Scientist: A phenylalanine sits in a loop of RelE, a bacterial addiction module toxin, and a nanobody design gathers several side chains around its ring.

The target sequence is MVGAVEYKASVASDLRRLERRAALRVLATIERALGTRGRQGEALGGEFAGLYRLRAGDYRVIYARTDRGYLVLRIAHRGEVYRDAPRRPG

The starting nanobody is QLQLVESGGGLVQAGGSMRLSCAASRNADIVLMGWHRQAPGKQRELVAKILLDRITYADSVKGRFTISRDNTKNTVYLQMNSLKVEDTAVYYCAAFDLDRMRGYWGQGTQVTVSS

The two are predicted to dock like this:
Amino acid sequence: MVGAVEYKASVASDLRRLERRAALRVLATIERALGTRGRQGEALGGEFAGLYRLRAGDYRVIYARTDRGYLVLRIAHRGEVYRDAPRRPG
Amino acid sequence: QLQLVESGGGLVQAGGSMRLSCAASRNADIVLMGWHRQAPGKQRELVAKILLDRITYADSVKGRFTISRDNTKNTVYLQMNSLKVEDTAVYYCAAFDLDRMRGYWGQGTQVTVSS
């Protein structure tokens, strides 16, 4: 069953930060991976199960499975992800 | 940097109740919050989580524990009823912060259930 690909409202801001061509390429990658029977991204395991990460060139996409399909939650450049590596809490 | 602050743990008799709280130290766009626990000599296990509007419980706590969330305060709660000695563990709050695209853990709070 092919589900809808929806975007959390804040993702509009994520896309506006990208150059226009990059935003279009990222959107095309998302639609190819999630909008058809394409391959899903990598599941986040363990305590964060239910979240997924998709690589779109130099960008990373966080999304979740919903009862209607998929919800894209965040898009960011991989450099933003690596600049502030988290320490293990606790 | 996000910090998760747990409260509410302690000593309780079997059959009793306890409520845990976990608050994020700043306003963040948190999509997943939940509770895990680790008993002595065992691996850390999921207790309950809220991912978007979905709630998941471990089988061992269904019907006894209730997770809830106040999104306006980025705070998650765990109401634990009908506590058993086997619920004794350190309980850890976990959250996934979309702004930083990473997960965070609290320091943990001890829950001890005595017979």

How do the two fit together?

Colleague: Every structure and outcome here is a computed prediction, and none is an experimental measurement. Residues are numbered sequentially along each chain, without an antibody numbering scheme. Your phenylalanine is target F48, which forms a hydrophobic surface with the strand residues L44, L51, I62 and L73. The binder meets that surface with V31 and L32 from CDR1, its own L51 and L52 from CDR2, and A94, F96, L98 and M101 from CDR3. Binder D29 also forms a salt bridge with target K8. Each mutant is made from the incumbent, the best design so far, and compared with it.

Scientist: What does F96L do in CDR3?

Colleague: Binder F96 lies against target L44, F48, L51 and I62. The mutant comes out far behind in the prediction. It has no reliable bound arrangement, so its contacts cannot be read, but leucine probably covers this hydrophobic patch less well than a broad, flat ring.

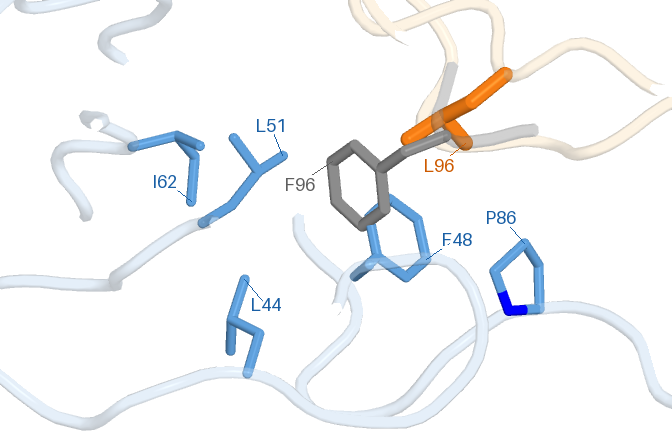
F96L is shown with the old side chain in gray, the new one in orange, and target L44, F48, L51, I62 and P86 in blue. The close-ups each come from a single predicted structure, whose polar contacts are dashed; the text follows the consensus of the predictions, so the two can differ.

Scientist: And Y104I, further along that loop?

Colleague: Binder Y104 only grazes target F48. The mutation is predicted to be tolerated, ranking about level, so the incumbent stays. Isoleucine grazes F48 too, while binder V31 loses its contact with target L51. This tyrosine ring appears to contribute little to the interface.

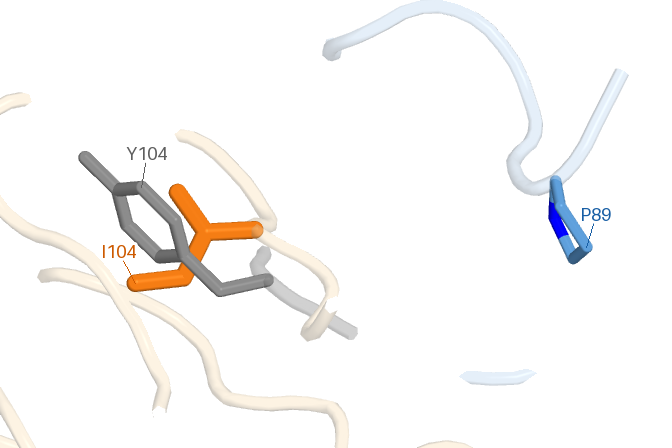
Y104I is shown with target P89.

Scientist: What about G103S next door?

Colleague: Binder G103 also makes only glancing contact with target F48. The serine mutant ranks lower. Its placement on the target is uncertain. There may be little room for a side chain here, or the loop may need a backbone shape that glycine adopts most easily.

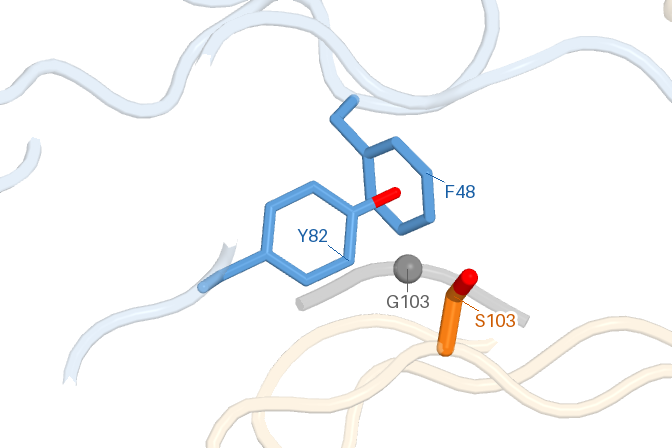
G103S is shown with target F48 and Y82.

Scientist: How does M101F fare?

Colleague: Binder M101 reaches among target R60, I62, R74, A76 and V81. With phenylalanine there, the nanobody is expected to be a weaker binder. No dependable complex emerges. Both residues are hydrophobic, so I suspect shape: methionine can bend between neighbors in ways a rigid ring cannot.

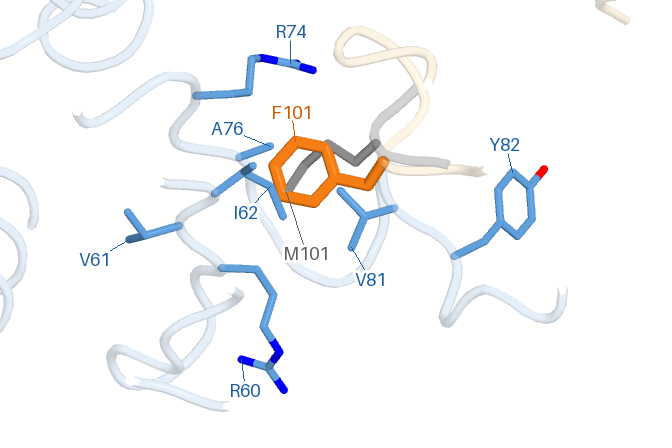
M101F is shown among target R60, I62, R74, A76 and V81.

Scientist: What happens with R102W?

Colleague: Binder R102, in CDR3, forms a salt bridge with target D84. The mutation is predicted to be damaging. Tryptophan rests against target Y82 and A85 instead, and that packing apparently fails to make up for losing a flexible, positively charged side chain.

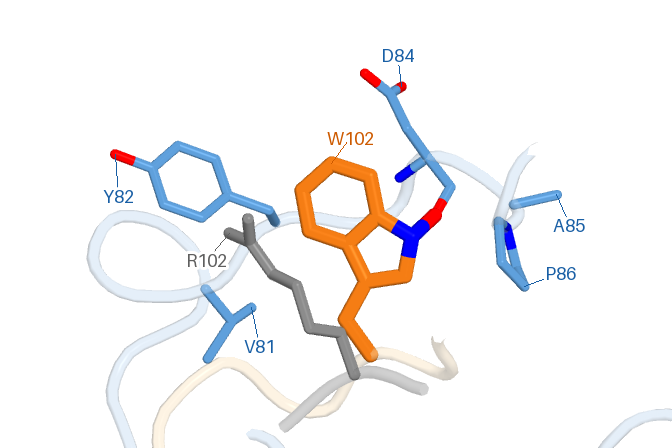
R102W is shown beside target Y82, D84 and A85.

Scientist: Over in CDR2, what does R54N do?

Colleague: Binder R54 leans on target T66. The mutant ranks about the same as the incumbent and is not carried forward. Asparagine makes no consistent contact with the target, which suggests that the touch on T66 is dispensable.

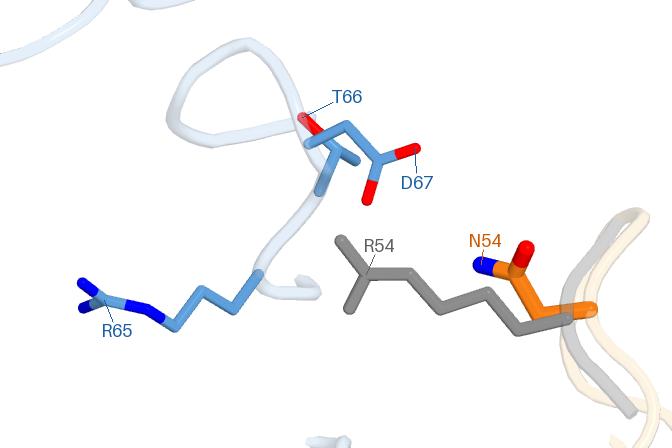
R54N is shown near target R65, T66 and D67.

Scientist: How about G103P?

Colleague: This replaces the binder glycine that skims target F48, and it ranks far lower. The prediction cannot settle on a bound position. Proline adds bulk, restricts the backbone and removes its amide hydrogen, any of which could disturb a loop built around glycine.

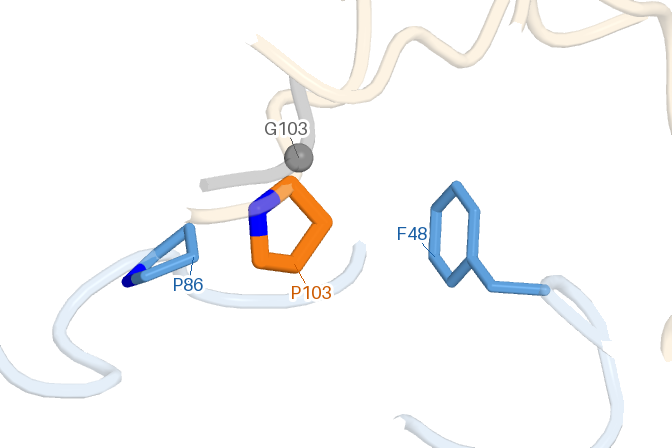
G103P is shown with target F48 and P86.

Scientist: And G103I at the same position?

Colleague: Again the starting point is glycine's light touch on target F48. Isoleucine is predicted to be severely damaging, and there is no trustworthy complex to inspect. Small serine costs less than either proline or isoleucine, a pattern that fits tight space, a demanding backbone shape, or both.

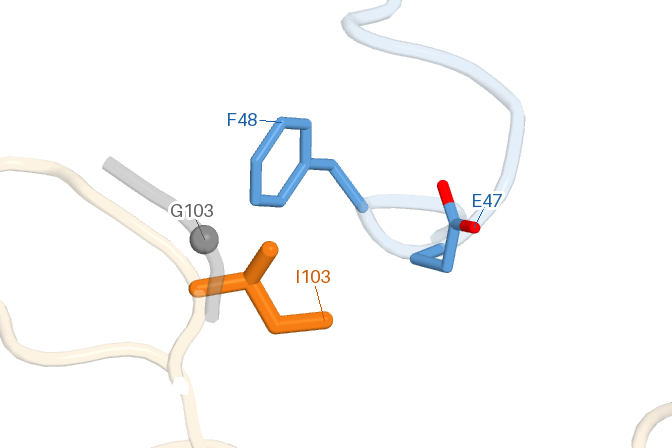
G103I is shown with target E47 and F48.

Scientist: What does M101Q give?

Colleague: The binder's methionine contacts target R60, I62, R74, A76 and V81. Glutamine comes out about even in the prediction, so the incumbent keeps methionine. Q101 still touches target I62 and V81 and makes a backbone hydrogen bond with target R53. Elsewhere, binder L98 gains packing against target R74, while binder V31 and L52 lose target L73 and L71, respectively. A neutral, flexible side chain of similar length seems able to stand in for methionine.

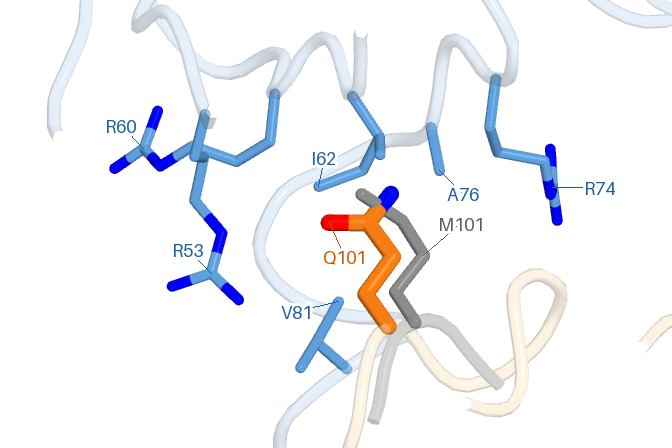
M101Q is shown among target R53, R60, I62, R74, A76 and V81.

Scientist: How does R102Y compare?

Colleague: It removes the binder arginine paired with target D84. This mutant comes out behind in the prediction. Its contacts are too uncertain to describe, but tyrosine, like tryptophan, puts a neutral ring in place of a positive charge, and the two may suffer for the same reason.

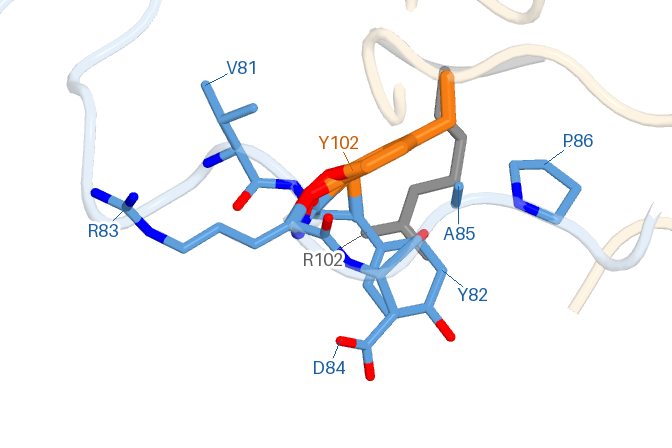
R102Y is shown beside the target stretch from V81 to P86.

Scientist: What about F96V?

Colleague: The binder's ring covers target L44, F48, L51 and I62. The valine mutant is expected to be a weaker binder. It finds no well-defined position on the target, plausibly because it too lacks the ring. Valine is smaller than leucine yet costs less, so size alone does not explain their order.

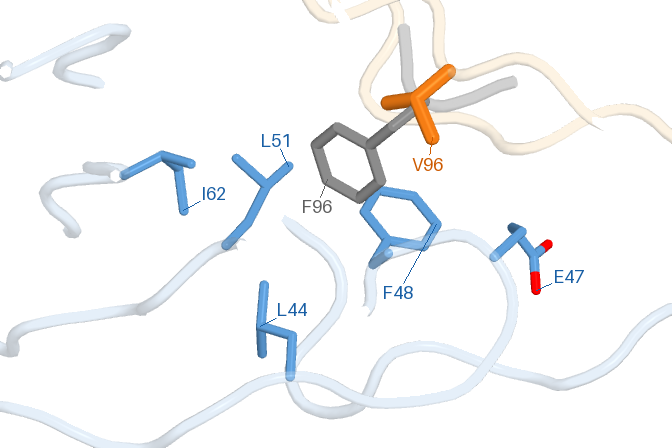
F96V is shown with target L44, E47, F48, L51 and I62.

Scientist: And F96Y?

Colleague: The same contacts with target L44, F48, L51 and I62 are at stake. Tyrosine comes out ahead in the prediction, and this mutant becomes the incumbent. Y96 keeps all those partners, and binder framework residue Y92 gains a contact with target P89. Set beside leucine and valine, this points to a preference for an aromatic ring. The added hydroxyl shows no hydrogen bond to the target, so its advantage over phenylalanine is not clearly explained.

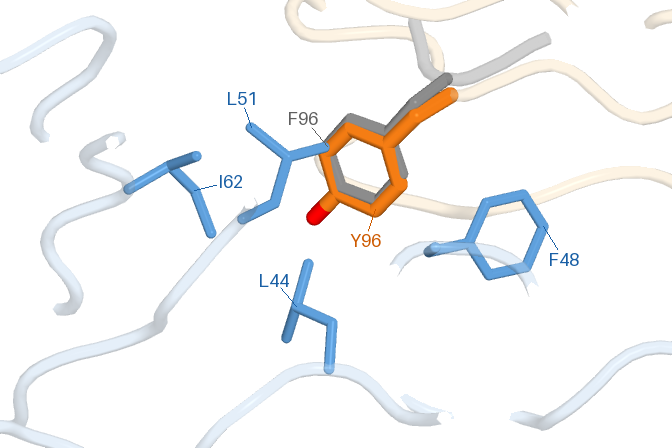
F96Y is shown against target L44, F48, L51 and I62.

Scientist: With Y96 in place, what does D53G do?

Colleague: Binder D53, in CDR2, has no persistent contact with the target. The mutation is predicted to be advantageous and joins F96Y in the incumbent. Glycine makes no lasting contact either, though binder M101 picks up target I75 and regains A76, which it touches in the starting design. Removing a charge or freeing the backbone might help the nanobody settle, but the local contacts offer no explanation.

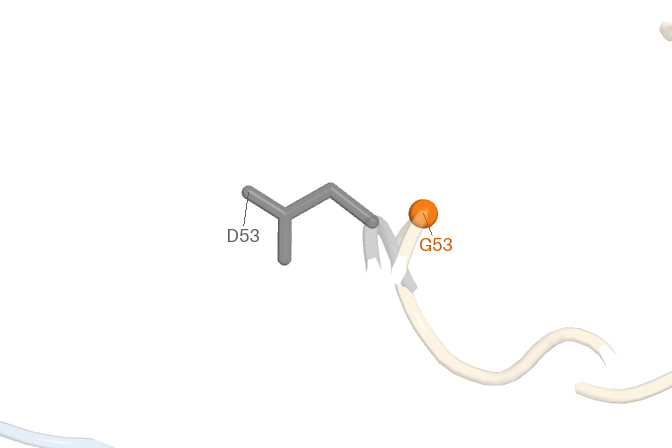
D53G is shown with no target residue close enough to be drawn.

Scientist: Back in CDR3, how does L98I fare?

Colleague: In the incumbent, binder L98 sits against target I62 and L73 and makes a backbone hydrogen bond with target R74. The isoleucine mutant ranks lower. I98 touches the same residues but lacks the hydrogen bond. Binder V31, L52 and M101 also lose target L73, L71 and R60, respectively. Moving the side chain's branch closer to the backbone probably shifts how the loop meets the target strand.

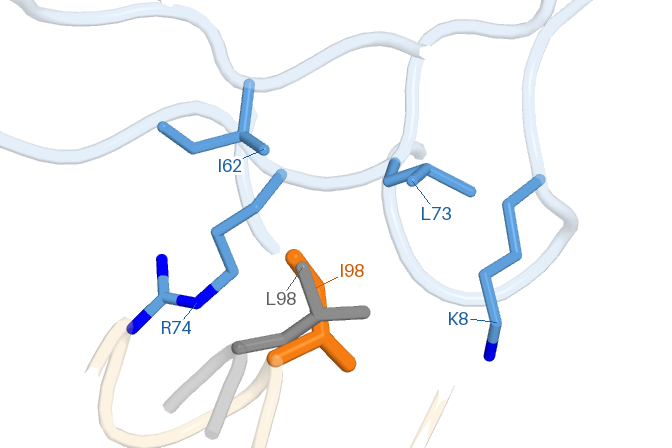
L98I is shown with target K8, I62, L73 and R74.

Scientist: What about L98F?

Colleague: It replaces the same leucine, with its packing on target I62 and L73 and its backbone bond to R74. The result is expected to be a much weaker binder. No reliable docked structure is available, but the ring may be too large for the space. Taken with isoleucine, this suggests that hydrophobicity is not enough here without leucine's shape.

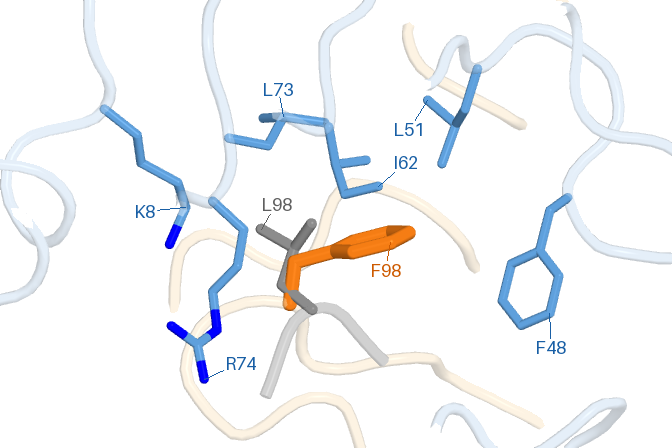
L98F is shown with target K8, F48, L51, I62, L73 and R74.

Scientist: What does R102Y do now that the incumbent carries Y96 and G53?

Colleague: In this background, binder R102 rests on target Y82 and shows no salt bridge with D84. The mutation is again predicted to be damaging. Tyrosine keeps target Y82 and adds P86, so a broken salt bridge cannot be the whole explanation. Arginine's charge or flexibility may suit this target loop better than an aromatic ring does.

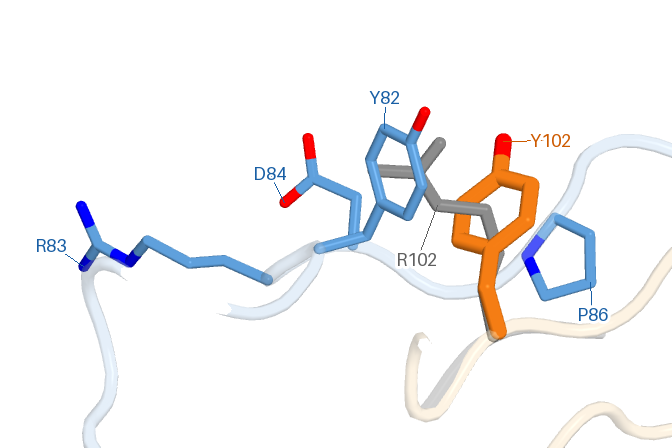
R102Y is shown beside target Y82, R83, D84 and P86.

Scientist: How does M101E turn out?

Colleague: Binder M101 now touches target R60, I62, R74, I75, A76 and V81. Glutamate comes out behind in the prediction. It forms salt bridges with target R60 and R74 and keeps I62, but gives up I75, A76 and V81. Binder L98 loses its backbone bond to target R74, and binder V31 and L52 lose target L73 and L71, respectively. The new charge pairs probably do not repay the lost packing and the cost of taking a carboxylate partly out of water.

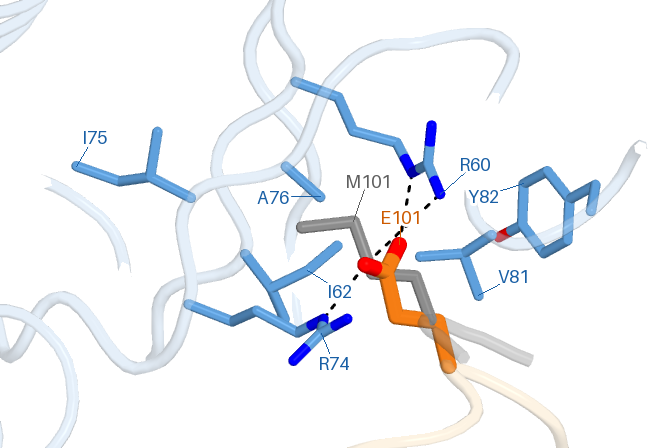
M101E is shown among target R60, I62, R74, I75, A76 and V81.

Scientist: And M101I?

Colleague: Methionine again starts out spanning target R60, I62, R74, I75, A76 and V81. The mutant ranks lower than the incumbent. Isoleucine contacts target I62, R74, E80 and V81 but misses R60, I75 and A76, and binder L98 loses target I62. A shorter side chain branched near the backbone seems less able to thread into this space than methionine or glutamine.

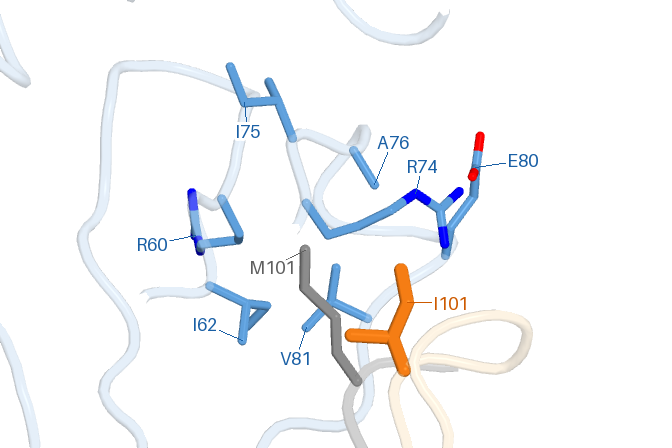
M101I is shown among target R60, I62, R74, I75, A76, E80 and V81.

Scientist: In CDR1, what does V31A do?

Colleague: Binder V31 lies against target L51 and L73. The alanine mutant is expected to be a stronger binder and becomes the incumbent. A31 keeps only target L51, and binder L52 loses target L71. Those losses do not explain the gain, though a smaller side chain might let the surrounding loops sit with less strain.

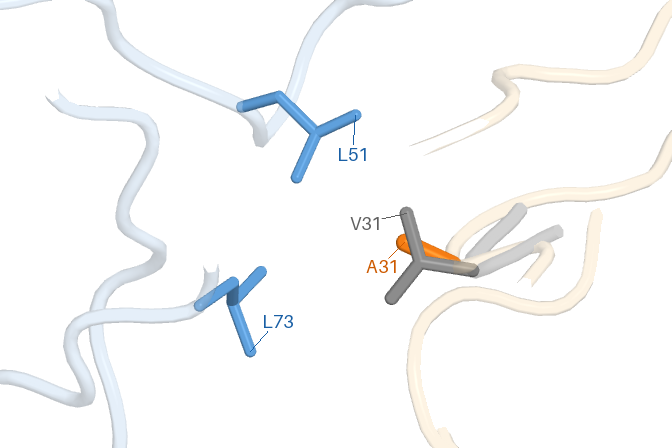
V31A is shown with target L51 and L73.

Scientist: Which design ranks highest overall?

Colleague: The one carrying V31A, D53G and F96Y. It comes out far ahead of the start in the prediction, with a confidently modelled interface.

Its sequence is QLQLVESGGGLVQAGGSMRLSCAASRNADIALMGWHRQAPGKQRELVAKILLGRITYADSVKGRFTISRDNTKNTVYLQMNSLKVEDTAVYYCAAYDLDRMRGYWGQGTQVTVSS

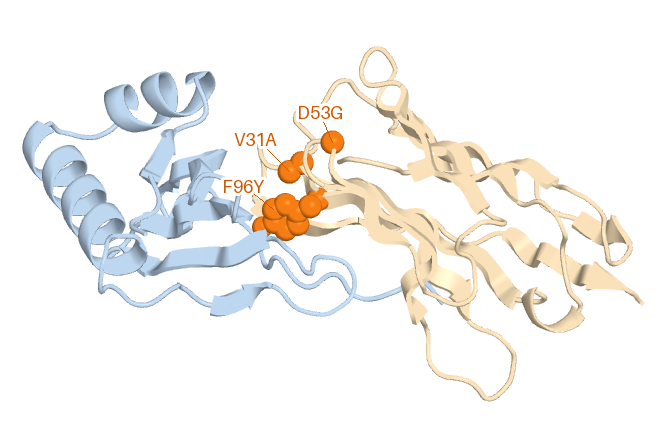
The whole final complex is shown with the target in pale blue, the binder in pale orange, and the side chains that differ from the start as orange spheres.

Scientist: So what does this target want from a binder?

Colleague: The predictions favor a CDR3 closely fitted to the target's hydrophobic surface. Binder position 96 does best with an aromatic ring, preferably tyrosine, over target L44, F48, L51 and I62. Position 98 favors leucine against target I62 and L73, with a backbone hydrogen bond to R74. Position 101 favors a long, flexible, neutral side chain, methionine or glutamine, reaching target I62 and V81. Glycine is preferred at 103, and arginine outranks the rings tried at 102, although it is not among the final model's main contacts.

Around that core, binder L32 and A94 meet target F48, and binder L51 and L52 meet target L51 and L73, respectively. Binder D29 and R44 form salt bridges with target K8 and E47, and framework residues H36 and W105 also rest on that glutamate. None of these is varied, so their importance is inferred from the structure alone. The predictions favor alanine at binder position 31 and glycine at 53, while 54 and 104 tolerate the mutations tried.

They argue against leucine or valine at 96, isoleucine or phenylalanine at 98, aromatic rings at 102, and added bulk at 103. At 101, they disfavor a ring, a branch near the backbone, or a negative charge, even one that pairs with the target's arginines.